The target is ribosomal silencing factor RsfS from Chloroflexota.

Target sequence: MNQSLRDAAQDARLAVDLASEAIASDILLLDISTSSDFADYFVIMSASSVRQINSLSESIDKGLRDSGLTRHHKEGIASSGWVLLDFGDLIIHIFGIEQREHYNLESAWSQATEVIRLQ

Starting nanobody: QVQLVESGGGPVEAGGSLRLSCAASGRGRRINQMAWFRQAPGKEREFLSVLNFITNTTSIADSVKGRFTMSRDPAKITVYLQMNGLKPEDTAVYYCAADTGLSLDFPEDEDEYDDWGQGTQVTVSS

Modelled complex:
């Protein structure tokens, strides 16, 4: 199946499952498609350590790649407490716990539709 | 190749206010940051403010903090620069710039921006 036939919502839900399996906390899937032109979905999660940020980044990247979705870009570094994985219509945000509160993307995108929230 | 169009410039009396607008078109997606710069006659281009679309946060240069405020239209890729308490020293051509790389940083160097508008003139009379 080529990239143009993919459903970004299914990719976003897979990312949530991968994050949950890798024991990320406070997993949030936002539909931002009505509030922004630059992506359709954010998947936001918290990690307890730099090591876990790296592990989550690798696990999600591999899981999505195995499903046929290739990452466009990666931004940030785990030691800063924030890593962004850009898959085009889907953007993954992996935060350290303190950085999750500091950047507060959920408030910045308060008009977006909350699709999934996992503790 | 993002097209940027500034508007709202013009003559204004000292102490007055203006609101500049910058509308982006062409790509429609993946604009991460938009910034305002200005260039007075005989001077180098000066950073004023930048808005990050991911975090919906702004950074503003110390030289205009308290007088200038940057904001955006939540429904479209348009940013504004509200300028209050204008002084003759604010006379310049005001430029809008855009960066399409994904980043949480606030780049202040003009070299960080790939796309620029044509500019709008602000003239503050004493």
């Amino acid at each position: 199946m080529n990239q143009s036939l993919r459903d970004a919502a299914q990719d976003a839900r897979l990312a949530v499952d991968l994050a949950s399996e890798a024991i990320a906390s406070d997993i949030l899937l936002l539909d931002i498609s009505t509030s922004s032109d630059f992506a359709d979905y954010f998947v936001i999660m918290s990690a307890s350590s730099v090591r876990q940020i790296n592990s989550l980044s690798e696990s999600i990247d591999k899981g999505l790649r195995d499903s046929g979705l290739t990452r466009h870009h990666k931004e940030g570094i785990a030691s800063s407490g924030w890593v962004l994985l850009d898959f085009g219509d889907l953007i993954i945000h992996i935060f350290g716990i303190e950085q999750r509160e500091h950047y507060n993307l959920e408030s910045a995108w308060s008009q977006a539709t909350e699709v999934i929230r996992l503790q | 190749q993002v097209q940027l169009v500034e508007s709202g410039g013009g003559p204004v009396e000292a102490g007055g206010s203006l609101r500049l607008s910058c509308a982006a078109s062409g790509r429609g997606r993946r604009i991460n940051q938009m910034a305002w710069f200005r260039q007075a006659p005989g001077k180098e281009r000066e950073f004023l403010s930048v808005l990050n679309f991911i975090t919906n946060t702004t950074s503003i240069a110390d030289s205009v903090k308290g007088r200038f405020t940057m904001s955006r239209d939540p429904a479209k890729i348009t940013v504004y620069l509200q300028m209050n308490g204008l002084k003759p020293e604010d006379t310049a051509v005001y430029y809008c710039a855009a960066d399409t790389g994904l980043s949480l940083d606030f780049p202040e160097d003009e070299d960080e921006y790939d796309d620029w508008g044509q500019g709008t003139q602000v003239t503050v009379s004493s």

Every structure and every effect on binding described here is computed by a model, not measured.

Q: Nanobody R29 rests against target D37, and its CDR1 neighbour R30 forms a salt bridge with target D86. What does R29W/R30N do?

A: By the model, this mutant is less likely to bind than the starting design, which remains the current lead. No reliable pose emerges. Both mutations remove positive charge next to acidic target residues, a plausible cost, though their effects cannot be separated.

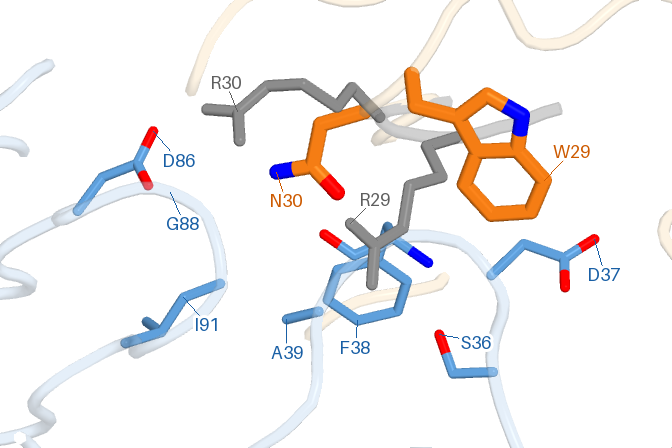
R29W/R30N laid onto the earlier pose near target D37, F38 and D86, with old side chains in gray, new ones in orange and target residues in blue. In every panel, a dashed line is a polar contact in that particular model; the text follows the consensus of the predictions, so the two can differ.

Q: What about R30A alone, which trims away the side chain paired with target D86?

A: Predicted binding becomes less likely, so the lead stays. Again the model cannot place the nanobody with confidence, which suggests that the R30 salt bridge helps anchor this design.

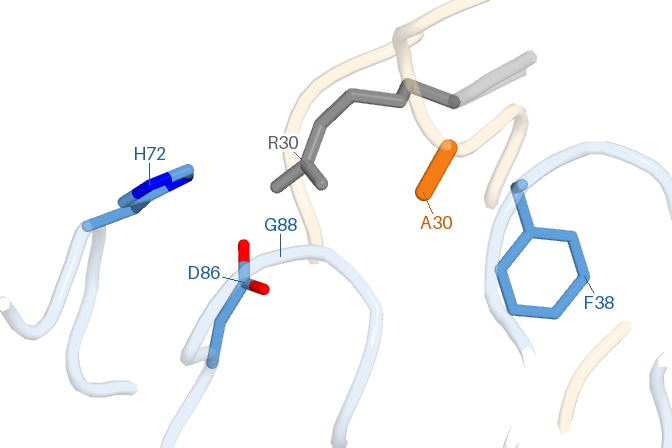
R30A beside target F38, H72, D86 and G88.

Q: Neither N32 in CDR1 nor N56 in CDR2 keeps up any contact with the target. How does N32S/N56R fare?

A: The model rates it far more likely to bind, and it becomes the current lead. S32 still has no stable contact, but R56 hydrogen-bonds to the backbone of target S35 and A108 and lies against A108 and W109. Nanobody framework residue I77 also meets target D37. Arginine's long reach and hydrogen-bond donors offer a likely explanation, although neither mutation is tested alone.

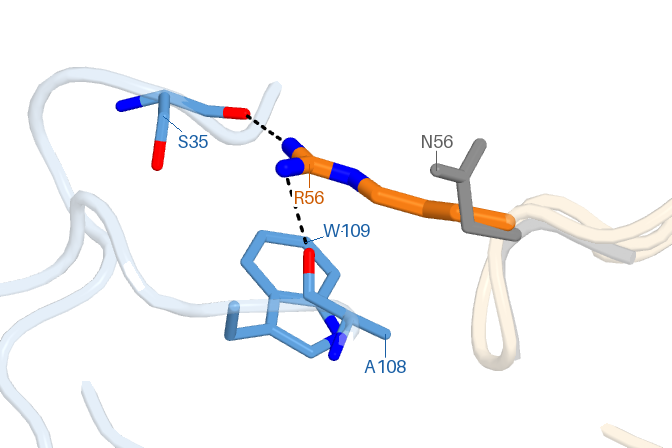
N56R with target S35, A108 and W109.

Q: Nanobody G28 has no lasting contact with the target. What happens with G28T?

A: The modelled chance of binding is about the same, and the mutation is not kept. T28 grazes target D37. Nanobody R29 gains contact with target F38 as R30 stops packing there, and salt bridges form from nanobody R29 and R72 to target D89 and D37, respectively. These contacts do not explain the flat result.

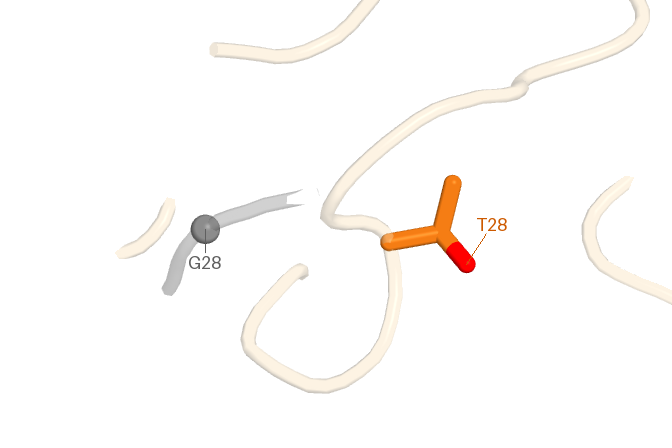
G28T, with the old binder laid onto the new pose and no target residue near enough to draw.

Q: In the current lead, R30 pairs with target D86, leans on F38 and hydrogen-bonds to the backbone of F38 and G88. In CDR3, L104 sits against target W82, F95 and Y103. What follows from R30Y/L104R?

A: The mutant is less likely to bind, by the model, and is set aside. The pose shifts. Y30 lies against target L84 and D86, while R104 keeps only target Y103, adding a hydrogen bond to it. Losing the salt bridge could hurt, as could bringing a charge to an aromatic patch.

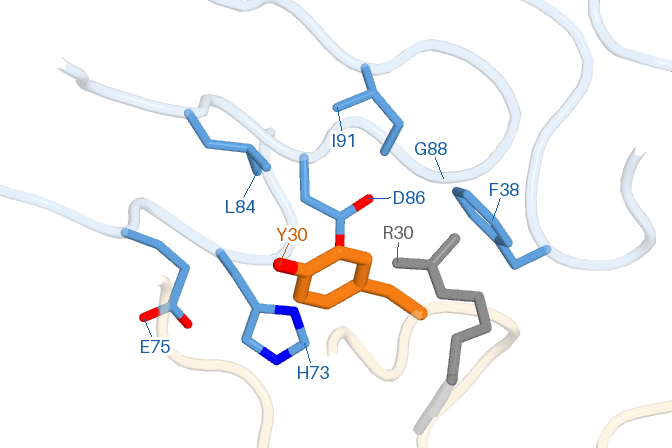
R30Y among target residues including F38, L84 and D86.

Q: Nanobody G28 has no regular partner, and S103 in CDR3 only brushes target W82. What if both change, in G28T/S103T?

A: This pair is more likely to bind in the model, and both mutations carry forward. T28 makes no stable contact and T103 still only brushes W82, but nanobody R29 gains a salt bridge with target D89. That bridge also appears with G28T alone, so the gain probably involves S103T or the combination, for reasons the contacts leave unclear.

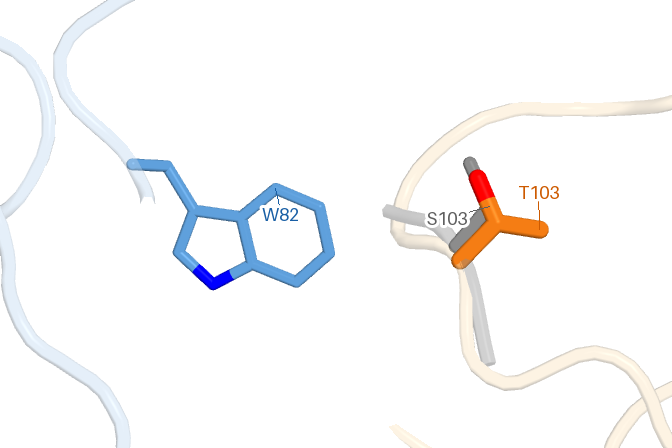
S103T next to target W82.

Q: Nanobody D105 makes glancing contact with target Y103. How does D105L compare with the current lead?

A: It comes out less likely to bind by prediction, and the lead holds. The new leucine reaches target I77, while nanobody L104 loses target F95 and Y103. In this background, the leucine may draw CDR3 away from its aromatic partners.

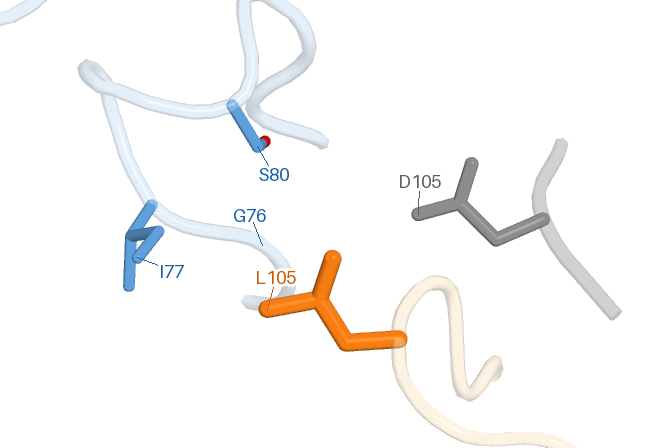
D105L near target G76, I77 and S80, with the old binder laid onto the new pose.

Q: Nanobody R29 now bridges to target D40 and D89, touches A39 and shares a backbone hydrogen bond with F38. Nanobody L102 rests on target L84 and D86. What does R29I/L102H bring?

A: The model finds binding far less likely, and the mutant is dropped. I29 keeps the backbone bond and touches target D37, but the salt bridges are gone. H102 adds target F38 and I91 and a hydrogen bond to D86. The lost charge pairing may outweigh these additions, or histidine may suit this largely hydrophobic spot poorly.

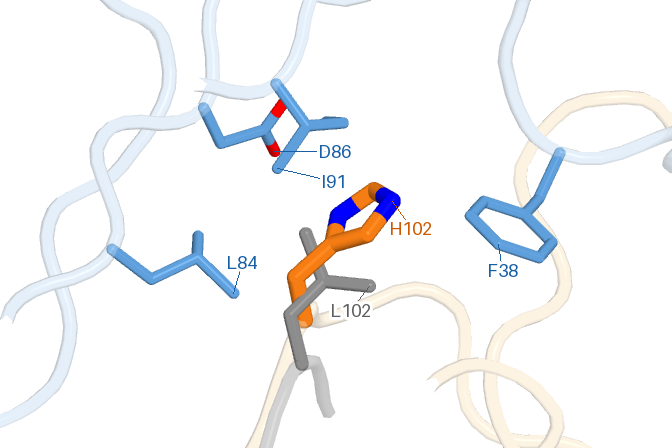
L102H with target F38, L84, D86 and I91.

Q: R30G removes the nanobody side chain that holds target D86 and the backbone of F38 and G88. What is the effect?

A: Binding is computed to be less likely, so the lead is unchanged. G30 only skims target D37 and F38. With glycine as the sole change, nothing appears to make up for the arginine's polar contacts.

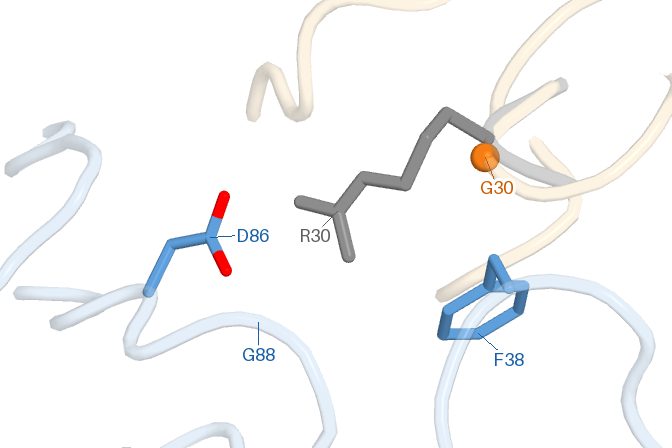
R30G near target F38, D86 and G88.

Q: In CDR2, I54 nestles against target F38 and L105, and its backbone hydrogen-bonds to W109. Where does I54T land?

A: It lands behind the current lead, less likely to bind by the model. T54 keeps the backbone bond and target L105 but trades F38 for F42. A smaller, more polar side chain probably covers this hydrophobic surface less well.

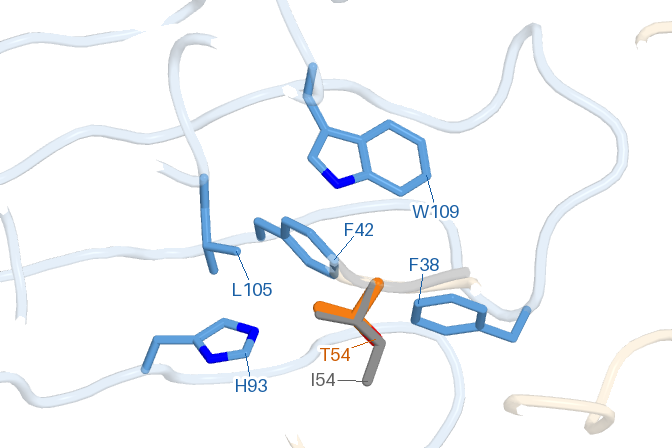
I54T among target F38, F42, H93, L105 and W109.

Q: Next door, nanobody T55 lightly touches target Y103, L105 and A108. What comes of T55D?

A: The mutant is predicted to be far less likely to bind and is discarded. D55 has the same light contacts, but nanobody I54 loses target L105, nanobody L104 loses target F95, and nanobody R30 loses its bond to the target's F38 backbone. A carboxylate is costly to shield from water beside nonpolar residues, which may unsettle the wider interface.

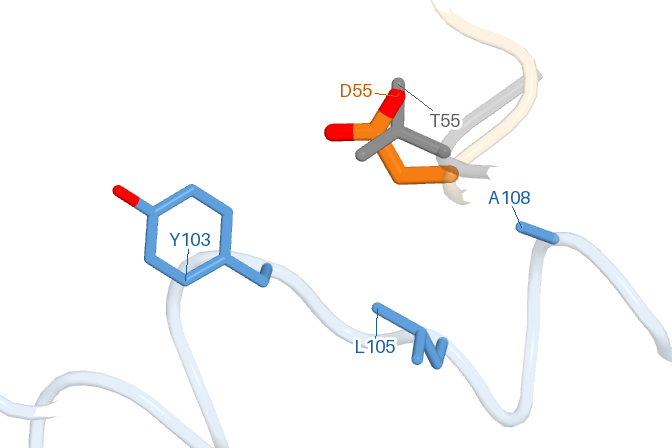
T55D beside target Y103, L105 and A108.

Q: Nanobody L104 lies against the rings of target W82, F95 and Y103. What happens when L104F gives it a ring of its own?

A: By the model, binding is less likely, and leucine stays. F104 keeps target W82 but leaves F95 and Y103 for E75 and G76. Nanobody I54 also loses target L105. The larger, flat side chain seems not to fit where leucine does.

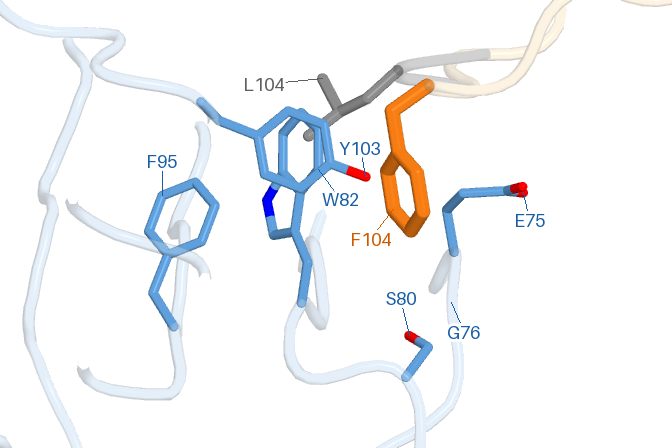
L104F with target E75, G76, S80, W82, F95 and Y103.

Q: R30I/L104M replaces both the arginine paired with target D86 and the leucine on that aromatic patch. How does it do?

A: The model judges it less likely to bind, so neither mutation is kept. In a shifted pose, I30 touches target D86 without a salt bridge, M104 retains only target Y103, and nanobody R29 loses its bridge to target D89. Either the missing charge or the loss of leucine's branched shape could be responsible.

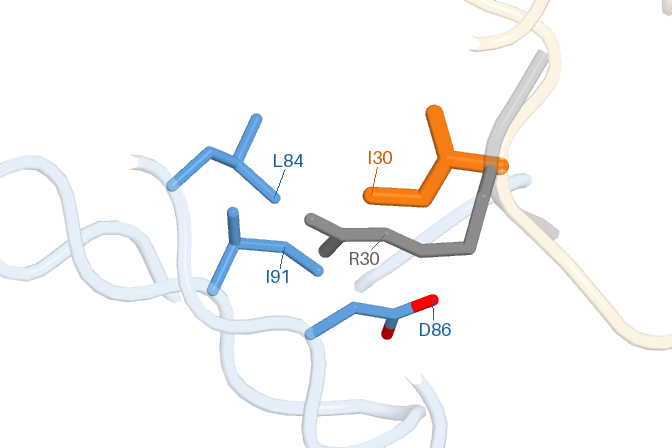
R30I near target L84, D86 and I91, with the old binder laid onto the new pose.

Q: G101 in CDR3 makes no consistent contact with the target. What does G101I change?

A: The mutant is more likely to bind, by the model, and takes over as the current lead. I101 settles against target H73 and E75. Nanobody L102 gains target F38 and I91, and nanobody I54 gains target F42. Isoleucine probably fills unused space, and it may also stiffen the loop in a useful shape.

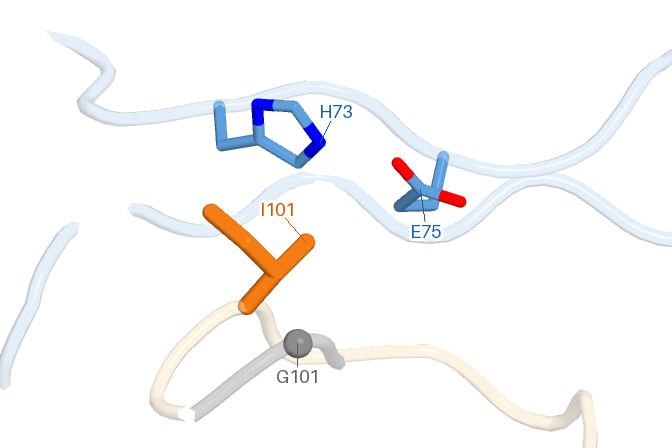
G101I beside target H73 and E75.

Q: Nanobody R30 still holds target D86 and the F38 and G88 backbone. Nanobody D105 now sits near the like charge of target E75, while nanobody D99 and P107 have no stable target contacts. What about R30G/D99R/D105L/P107A?

A: Together these make predicted binding more likely, and all four join the current lead. G30 forms a backbone-to-backbone hydrogen bond with target D37, and the new L105 rests on target W82. R99 and A107 find no lasting partner, and nanobody I54 loses target F42.

R30G and D105L each hurt alone in an earlier lead, so context matters. Here the leucine may relieve repulsion from target E75, and the backbone bond may partly replace the arginine's contacts, but no single mutation can be credited.

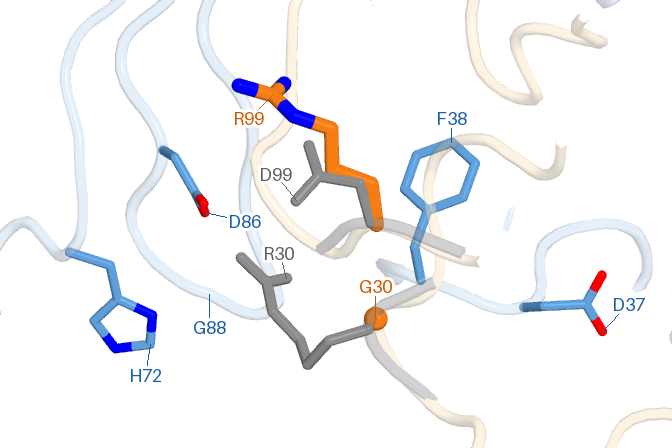
R30G and D99R with target D37, F38, H72, D86 and G88.

Q: Nanobody R56 engages target S35, A108 and W109. In CDR3, T100 has no regular contact, L102 touches target F38, L84 and I91, and L104 touches target W82, L84, F95 and Y103. What does R56G/T100R/L102P/L104I do?

A: Binding becomes far less likely in the model, and the lead stands. G56 and R100 hold nothing on the target. P102 trades target F38 for D86, and I104 trades target L84 for L105. Nanobody F53 loses target F38, and framework R72 and I77 let go of target D37. Removing the R56 anchor is a plausible cause, though proline could also distort CDR3.

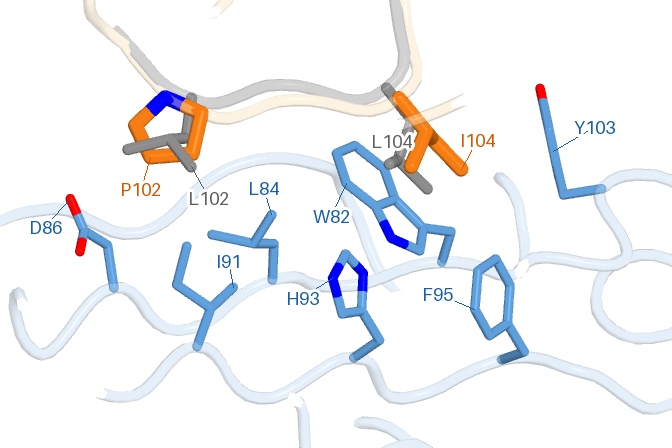
L102P and L104I among target residues including W82, L84, I91, F95 and Y103.

The best design overall carries G28T/R30G/N32S/N56R/D99R/G101I/S103T/D105L/P107A. By the model, it is far more likely to bind than the starting nanobody, and its interface is predicted with confidence.

Final sequence: QVQLVESGGGPVEAGGSLRLSCAASGRTRGISQMAWFRQAPGKEREFLSVLNFITRTTSIADSVKGRFTMSRDPAKITVYLQMNGLKPEDTAVYYCAARTILTLLFAEDEDEYDDWGQGTQVTVSS

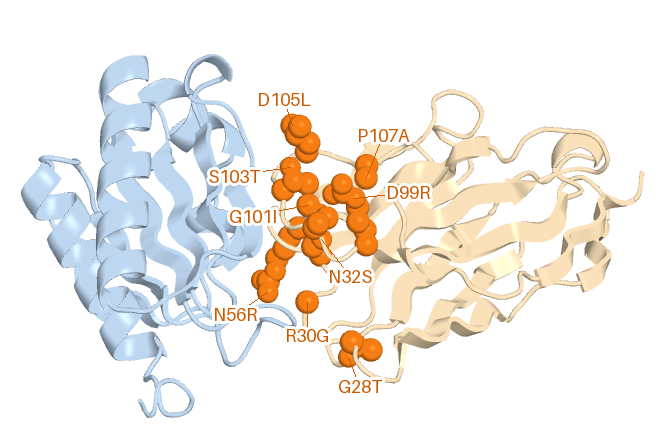
The final complex, with the target in pale blue, the nanobody in pale orange and side chains that differ from the start as orange spheres.

Against RsfS, the predictions favor a hydrophobic CDR3 across the target's strands. Nanobody I101 covers target H73 and E75, while L102 meets target F38, L84 and I91. Leucine at 104 fits target W82, L84, F95 and Y103. On either side of it, nanobody T103 hydrogen-bonds to target E75 and nanobody L105 leans on target W82. In CDR2, nonpolar F53 and I54 cover target F38.

Around that core, the predictions favor arginines: R29 for target D40 and D89, R72 for target D37, and R56 for the target backbone at S35 and A108. Nanobody position 30 prefers arginine facing target D86 in the earlier leads, and glycine comes out ahead there only alongside CDR3 changes.

The predictions argue against aspartate at nanobody position 55, a small polar residue at 54 and a bulky ring at 104. Mutants that give up R29 or R56 also fare much worse, although each carries other mutations too.